Client: My starting design is this nanobody: QVQLVESGGGLVQPGGRLRLSCAASGFTFSSNNMQWYRQSPGTERELVAAISSDGSKTDYGDSVKGRFTISRDNAKTTVYLEMNSLKPEDTATYYCSAFILVQIYWGRGTQVTVSS
Its target is an Hpt domain-containing protein from Hyphomicrobiales: MASAAVLEIEDHMNPHAVQPQASGRPVDLVHLSRFTLGDDKLQREVLQLFRVQANLFLERLESAGDVTKWHEAAHTIKGSARGIGAWSVAKAAEGAEQLNGPASQRAAEALDALRSAVCDATKYIDRLLAEH

Structure prediction before any mutation:
């Protein structure tokens, strides 16, 4: 409840920022279909781009030298994840975004949570792309 | 630089109609699907309508099906939302959006108020 209220206050870009992710599906494909309009080729392309971009900005977050670069990387991951329906990635990215940069006491923990969420989403995407 | 500028909002009576426009620039408009979202105070932003890059496919939120029509003019790089049979519950800030690569871009929004 507390995390849901916080997400609702700050989320102007995602109409469904708080979704239960207990189903074991790292990407909400029903949500994504609202942007792709049933175009399977576009959906596959967007999923491939998310995989690449999420890993790129995770690396930028890991190497961020100041608060500004840290926030920019976390913010970008959060926005991309919310766009495709990777709700767990978005939540972990928001957690990192709320910190005061890489020197924050909790930076390593936030980075580990985000890395784990991106890994789960990436493995799921890889399975989807391999199936057709 | 991506820019999305909404216009056409205003105050209207129940049963009335409005037409929203979204002027887009800074990206290849004709290659991208476009959407309208809305948000009322105290609620999450919700999908209103979506349209494919060539205009051949559309989708609508359940609460607006049959009343709202999304369209686009690729030559003018503009997406439209025709809103008919407006109800007080349609009162919201309406946002134009584009999902380019894996980023969602939003306009500043235009207010629609349906007074009863």
């Amino acid at each position: 409840m507390a995390s849901a209220a916080v997400l609702e206050i700050e989320d102007h870009m995602n109409p469904h920022a708080v979704q239960p992710q207990a189903s074991g599906r790292p990407v909400d494909l029903v949500h994504l279909s609202r942007f792709t309009l049933g175009d399977d080729k576009l959906q596959r392309e967007v999923l491939q781009l998310f995989r690449v971009q999420a890993n790129l900005f995770l690396e930028r977050l890991e190497s961020a030298g100041d608060v500004t670069k840290w926030h920019e990387a976390a913010h970008t991951i959060k926005g991309s994840a919310r766009g495709i329906g990777a709700w767990s990635v978005a939540k972990a990215a928001e957690g990192a975004e709320q910190l005061n940069g890489p020197a924050s006491q909790r930076a390593a923990e936030a980075l580990d949570a985000l890395r784990s969420a991106v890994c789960d989403a990436t493995k799921y995407i890889d399975r989807l792309l391999a199936e057709h | 630089q991506v820019q999305l500028v909404e216009s056409g909002g205003g105050l209207v009576q129940p049963g009335g109609r409005l037409r929203l426009s979204c002027a887009a620039s800074g990206f290849t408009f004709s290659s991208n699907n476009m959407q309208w979202y809305r948000q009322s105070p105290g609620t999450e932003r919700e999908l209103v309508a979506a349209i494919s890059s060539d205009g051949s496919k559309t989708d609508y939120g359940d609460s607006v099906k049959g009343r709202f029509t999304i369209s686009r003019d690729n030559a003018k790089t503009t997406v439209y939302l025709e809103m008919n049979s407006l109800k007080p519950e349609d009162t919201a800030t309406y946002y134009c959006s584009a999902f380019i690569l894996v980023q969602i871009y939003w306009g500043r929004g235009t207010q629609v108020t349906v007074s009863s």
How does it sit?

Consultant: Every structure and binding outcome here comes from computation rather than experiment. Numbering runs sequentially along each chain. The binder's CDR3 covers a largely hydrophobic helical surface, with F99 against target L32, F35, V46 and G83. Binder N33, Q35 and Y37 gather around target F35, while binder D59 forms a salt bridge with target R34.

Client: For the first step, do A50R and I104L make a worse binder?

Consultant: Yes, it is predicted to bind worse. In the start, CDR2's A50 grazes target R34 and L37, and CDR3's I104 rests on target G83. The variant has no reliable placement, so crowding by the much larger arginine is only a possibility.

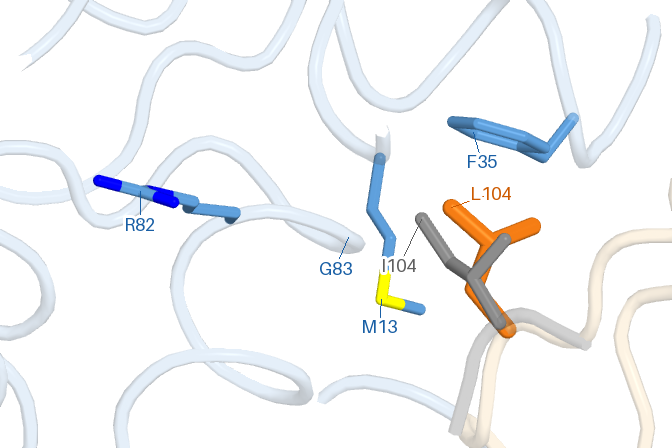
I104L overlaid on the starting pose, old side chain gray and new orange, with target F35, R82 and G83 in blue. Dashes in these pictures mark polar contacts in a single prediction; the text counts only contacts that most of the models share.

Client: How would you classify N33K, I51V and K57S?

Consultant: Detrimental, by prediction. CDR1's N33 hydrogen-bonds to the backbone of target F35, while CDR2's I51 brushes target L37 and K57 leans on it. The new contacts are uncertain, but a long lysine may not reproduce asparagine's bond.

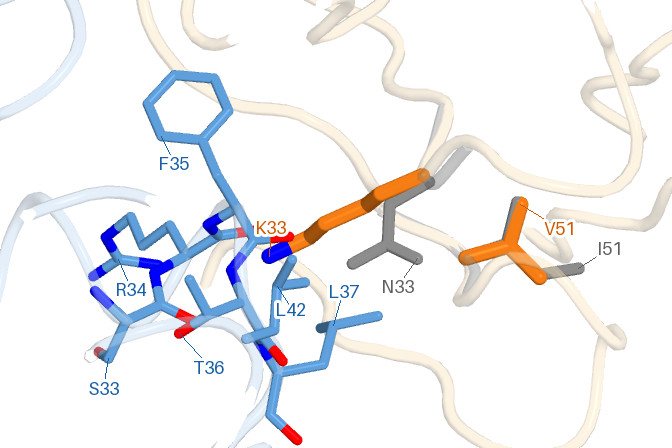
N33K and I51V overlaid on the starting pose, near target F35 and L37.

Client: Should we expect improvement from D59M, L101V and Q103S?

Consultant: No, expect a decline. Binder D59 pairs with target R34, L101 skims target V46 and L49, and Q103 hydrogen-bonds to target S80. No dependable pose emerges; methionine's lack of charge or serine's shorter reach could contribute.

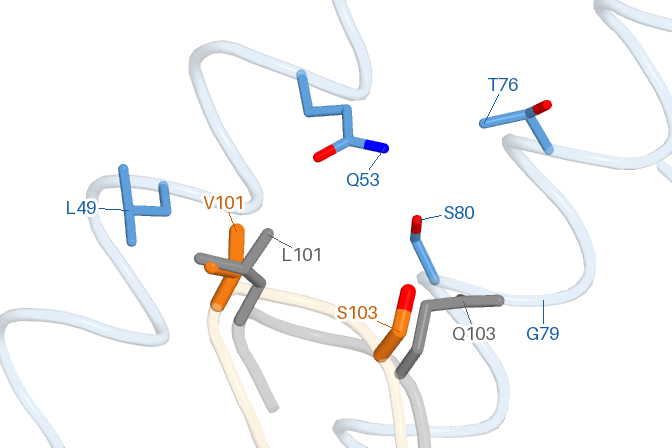
Q103S and L101V near target L49, Q53 and S80.

Client: Describe the effect of S56G, I100V and V102P.

Consultant: Predicted affinity falls. Binder S56 and I100 make no lasting contact, but CDR3's V102 nestles among target V46, L49, F50, Q53 and S80. Proline may distort that loop, though the variant's position is unresolved.

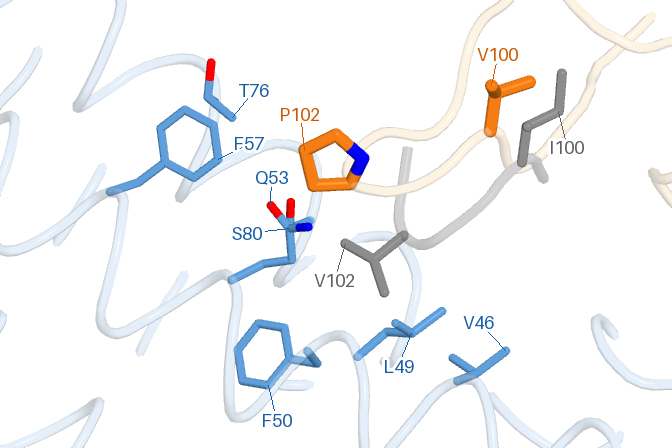
V102P and I100V near target V46, L49, F50 and Q53.

Client: Does a variant with S56G, V102Q and Q103F hold on more tightly?

Consultant: Seemingly yes, as modelled, and it becomes the parent sequence for further mutations. The pose shifts. Binder Q102 keeps valine's contact with target L49 and S80 and adds a hydrogen bond to Q53. Binder F103 trades glutamine's bond to target S80 for packing along T76, G79 and S80, where glycine plausibly leaves room for a ring. Binder G56 still makes no lasting contact. No single mutation can take the credit.

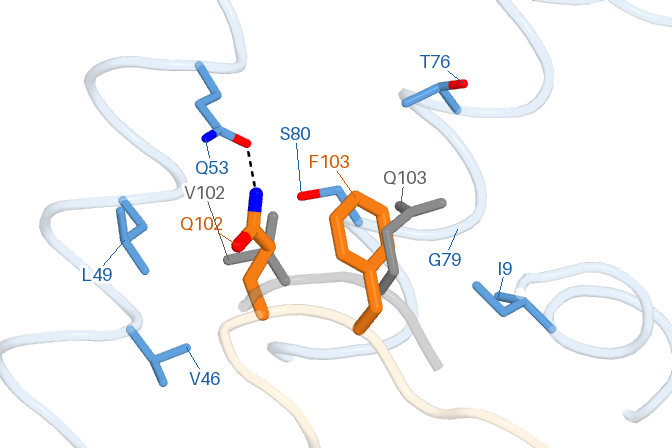
V102Q and Q103F near target Q53, T76, G79 and S80.

Client: Is it worse after I51T and L101K?

Consultant: No, it is predicted to bind far better, and this becomes the parent sequence. Binder T51 grazes target L37 as isoleucine does, and K101 lies against target L49 like leucine, presumably using its hydrocarbon stem. Binder L47 loses target R34, and binder F99 loses target G83. These contacts don't explain the gain.

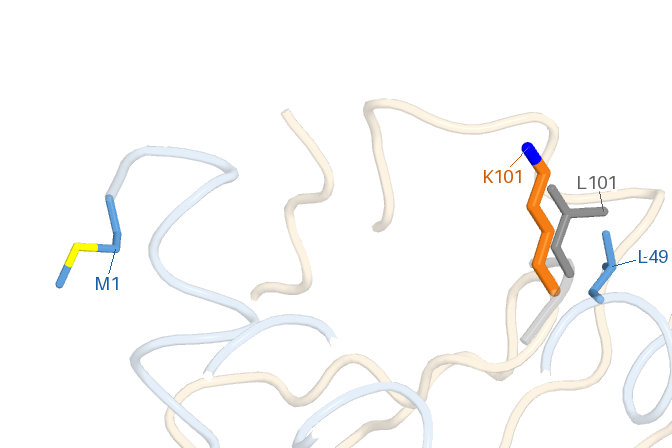
L101K near target M1 and L49.

Client: Are F99S, F103Y and I104Y enhancing, neutral or detrimental?

Consultant: Strongly detrimental, by prediction. In the parent's CDR3, F99 covers target F35 and V46, F103 covers target G79 and S80, and I104 meets target F35 and G83. The variant lacks a credible pose; serine may leave a hollow, and the tyrosines may crowd.

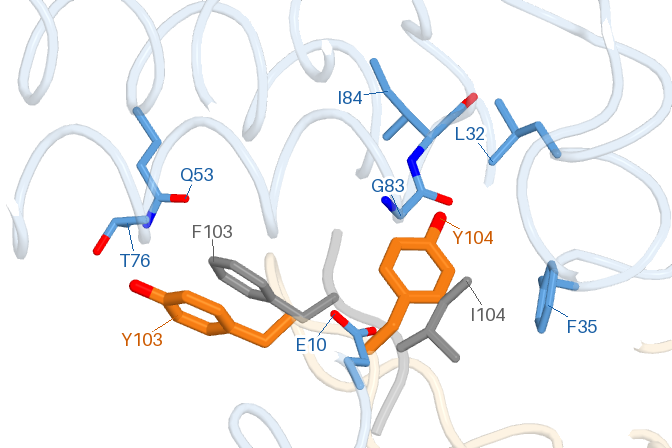
F103Y and I104Y overlaid on the parent pose, near target F35, T76 and G83.

Client: Would F99T, I104V and Y105G improve it?

Consultant: No, expect a steep decline. All three shrink CDR3 side chains: F99 and I104 share target F35, and Y105 rests on target V6. Lost hydrophobic packing is a reasonable guess, since no firm placement emerges.

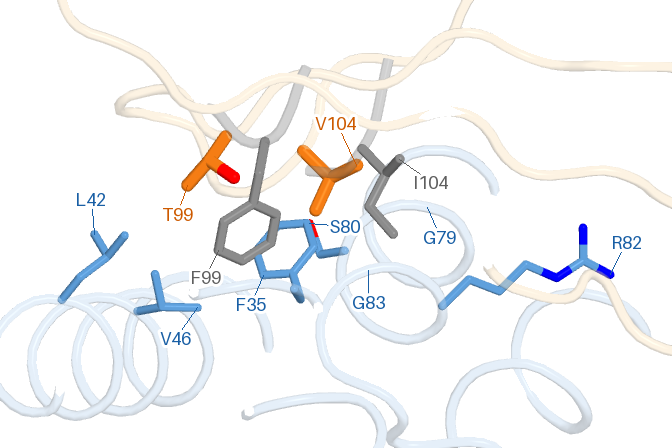
F99T and I104V near target F35, V46 and G83.

Client: What happens with K101H and Y105E?

Consultant: Predicted affinity falls sharply. The parent's K101 and Y105 touch target L49 and V6, respectively. Their replacements cannot be placed reliably, but charged glutamate seems a poor partner for valine.

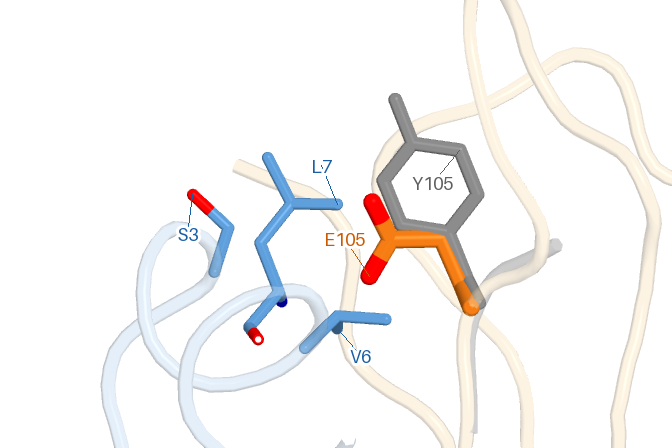
Y105E overlaid on the parent pose, near target S3, V6 and L7.

Client: Do Q35I, S97M and Q102R tighten its hold?

Consultant: Seemingly not; its modelled grip loosens greatly. Binder Q35 presses on target F35, which binder S97 just reaches, and binder Q102 hydrogen-bonds to target Q53 and S80. Arginine may be too long there, although the new arrangement is unclear.

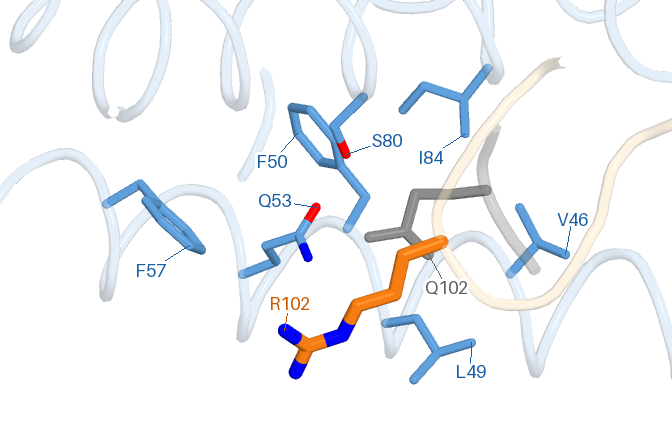
Q102R overlaid on the parent pose, near target L49, Q53 and S80.

Client: Is the binder worse with Q102T and F103L?

Consultant: Yes, far worse in the prediction. Binder T102 keeps glutamine's hydrogen bonds to target Q53 and S80 and adds packing against F50 and I84. Binder L103 meets target G79 and S80 as phenylalanine does, and binder F99 regains target G83. The contacts don't account for the drop: touching more residues need not mean fitting better.

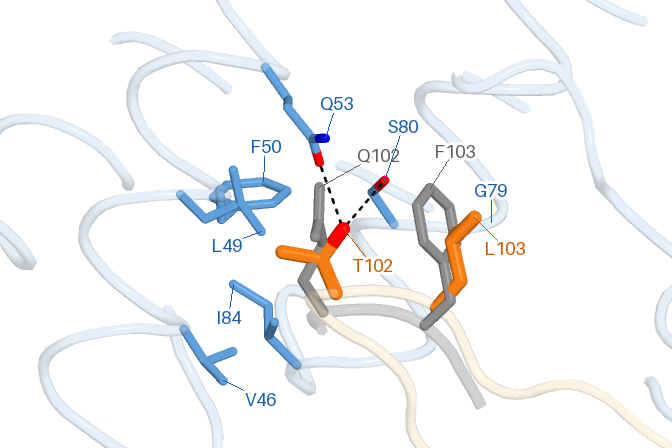
Q102T and F103L near target F50, Q53, G79 and S80.

Client: Classify K57R, D59H and Y105F.

Consultant: Highly detrimental, as computed. In this parent, CDR2's K57 and D59 only skim the target loop around L37, while binder Y105 lies on target V6. Two mutations are conservative, yet no trustworthy pose results, and the cause is unclear.

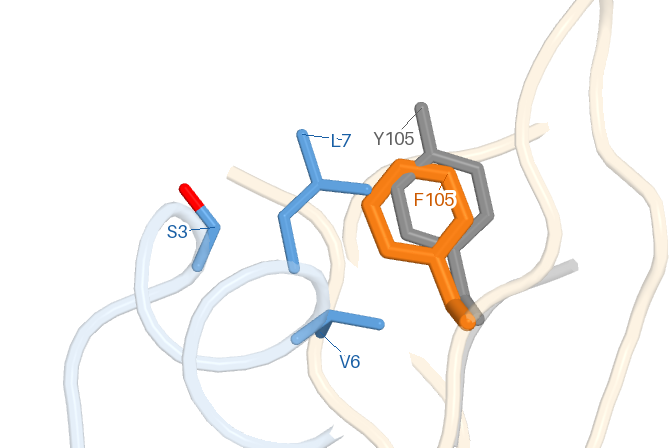
Y105F overlaid on the parent pose, near target S3, V6 and L7.

Client: Should D59F, S97A and K101G help?

Consultant: No, expect a large decline. Binder D59 and S97 lightly touch target L37 and F35, respectively. Glycine removes the side chain lying on target L49 and may slacken CDR3, but the variant's pose is too uncertain to tell.

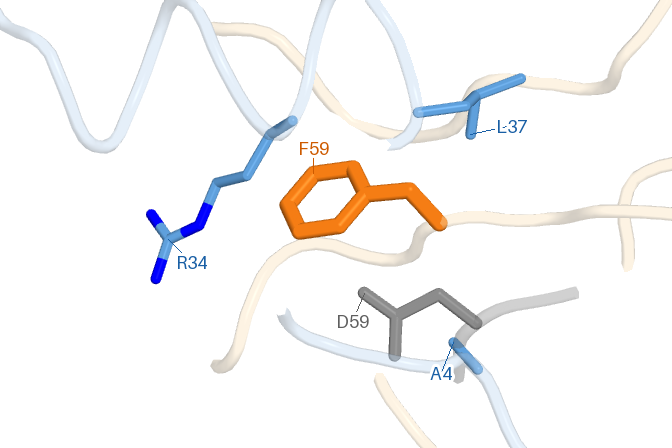
D59F near target A4, R34 and L37.

Client: Describe the change from F99I and F103Q.

Consultant: Predicted affinity falls a long way. CDR3 gives up the ring against target F35 and V46 and the ring over target G79 and S80. Without a settled pose, I can only infer that shorter isoleucine or polar glutamine covers its surface poorly.

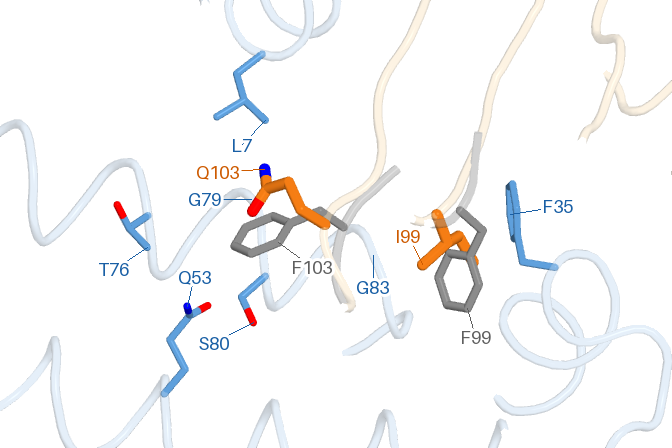
F99I and F103Q overlaid on the parent pose, near target F35, G79 and S80.

Client: Does it hold more tightly with N33Y, F99I and Q102F?

Consultant: Seemingly not; its predicted grip is much looser. Bulky rings replace binder N33, bonded to the target F35 backbone, and binder Q102, bonded to target Q53 and S80. Binder 99 again loses its ring. Any of these could hurt, and the new contacts are undetermined.

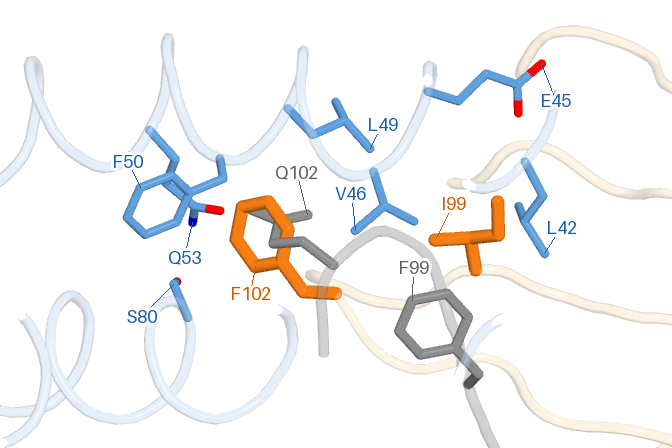
Q102F and F99I near target V46, L49, Q53 and S80.

Client: Do K57W, Q102T and F103Y make it worse?

Consultant: Yes, it is expected to bind far worse. The parent's K57 grazes target L37 and G38, while its Q102 and F103 share target S80. No convincing pose emerges. Both variants carrying Q102T fare badly, but both also change F103, so blame stays unassigned.

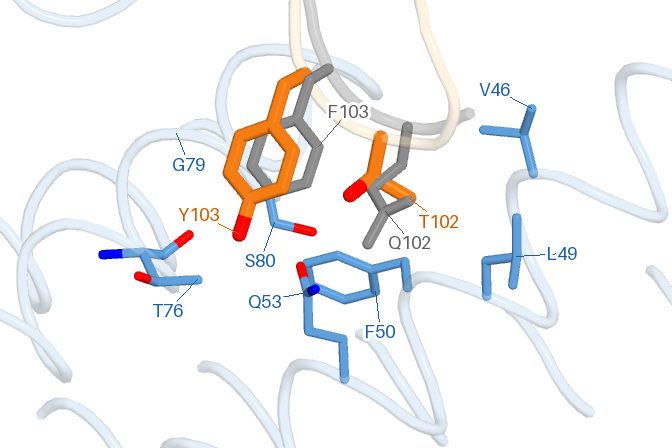
Q102T and F103Y overlaid on the parent pose, near target Q53, G79 and S80.

Client: How do you classify S31K, S52A and F99M?

Consultant: Enhancing, by prediction, giving a new parent sequence. Binder M99 keeps phenylalanine's contact with target F35 and V46 and also reaches L32 and G83, perhaps because its flexible chain adapts to the surface. CDR1's position 31 still has no lasting contact, and CDR2's 52 still brushes target L37. Binder N33 gains packing against target L37, and binder L47 regains target R34. Credit belongs to the mutations as a set.

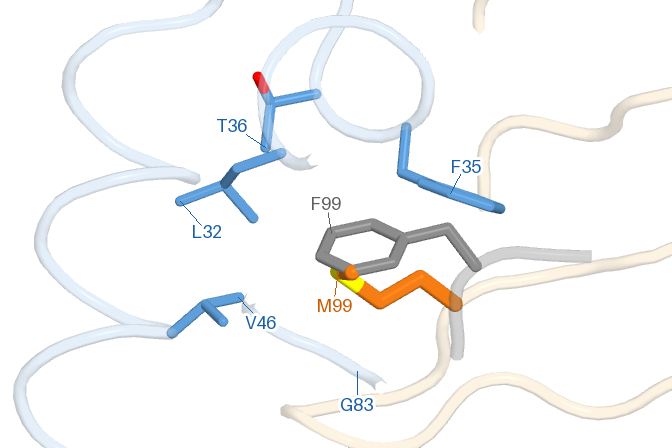
F99M near target L32, F35, V46 and G83.

Client: If we introduce Q35K, K57Q and Y105R, should it improve?

Consultant: No, expect a severe decline. In this parent, K57 lies against target L37 and hydrogen-bonds to its backbone, while binder Q35 and Y105 meet target F35 and V6. The variant cannot be positioned with confidence; new charges beside hydrophobic residues may be costly.

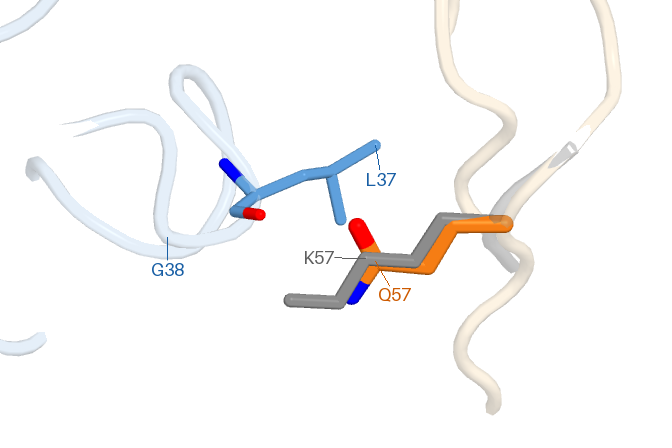
K57Q overlaid on the parent pose, near target L37 and G38.

Client: Which design is best overall?

Consultant: The one carrying S31K, I51T, S52A, S56G, F99M, L101K, V102Q and Q103F. It has a confidently modelled interface and is predicted to bind far better than the start: QVQLVESGGGLVQPGGRLRLSCAASGFTFSKNNMQWYRQSPGTERELVAATASDGGKTDYGDSVKGRFTISRDNAKTTVYLEMNSLKPEDTATYYCSAMIKQFIYWGRGTQVTVSS

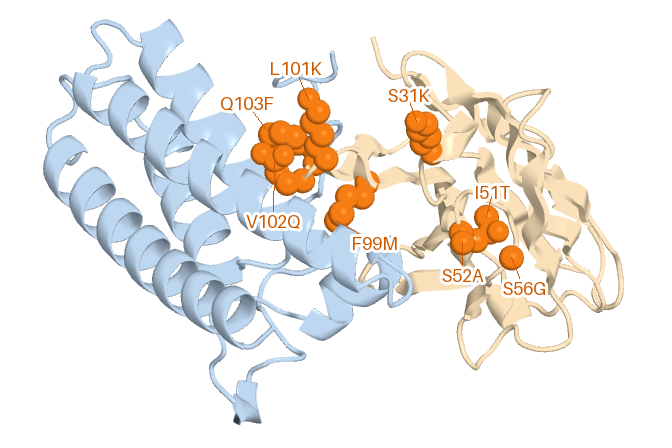
The final complex, target pale blue and binder pale orange, with side chains that differ from the start as orange spheres.

Client: So what does this target want?

Consultant: The predictions favor enclosing target F35 with binder Q35, Y37, M99 and I104, while binder N33 and K57 hydrogen-bond to the target backbone at F35 and L37. In CDR3, they favor a long hydrophobic side chain at 99, lysine at 101 against target L49, glutamine at 102 bonding to target S80, phenylalanine at 103 over target G79, and tyrosine at 105 against target V6.

They disfavor variants with small or beta-branched residues at 99, charges at 35 or 105, or replacements for the Q102 and F103 pair. Because every step combines mutations, these preferences are inferences about each position.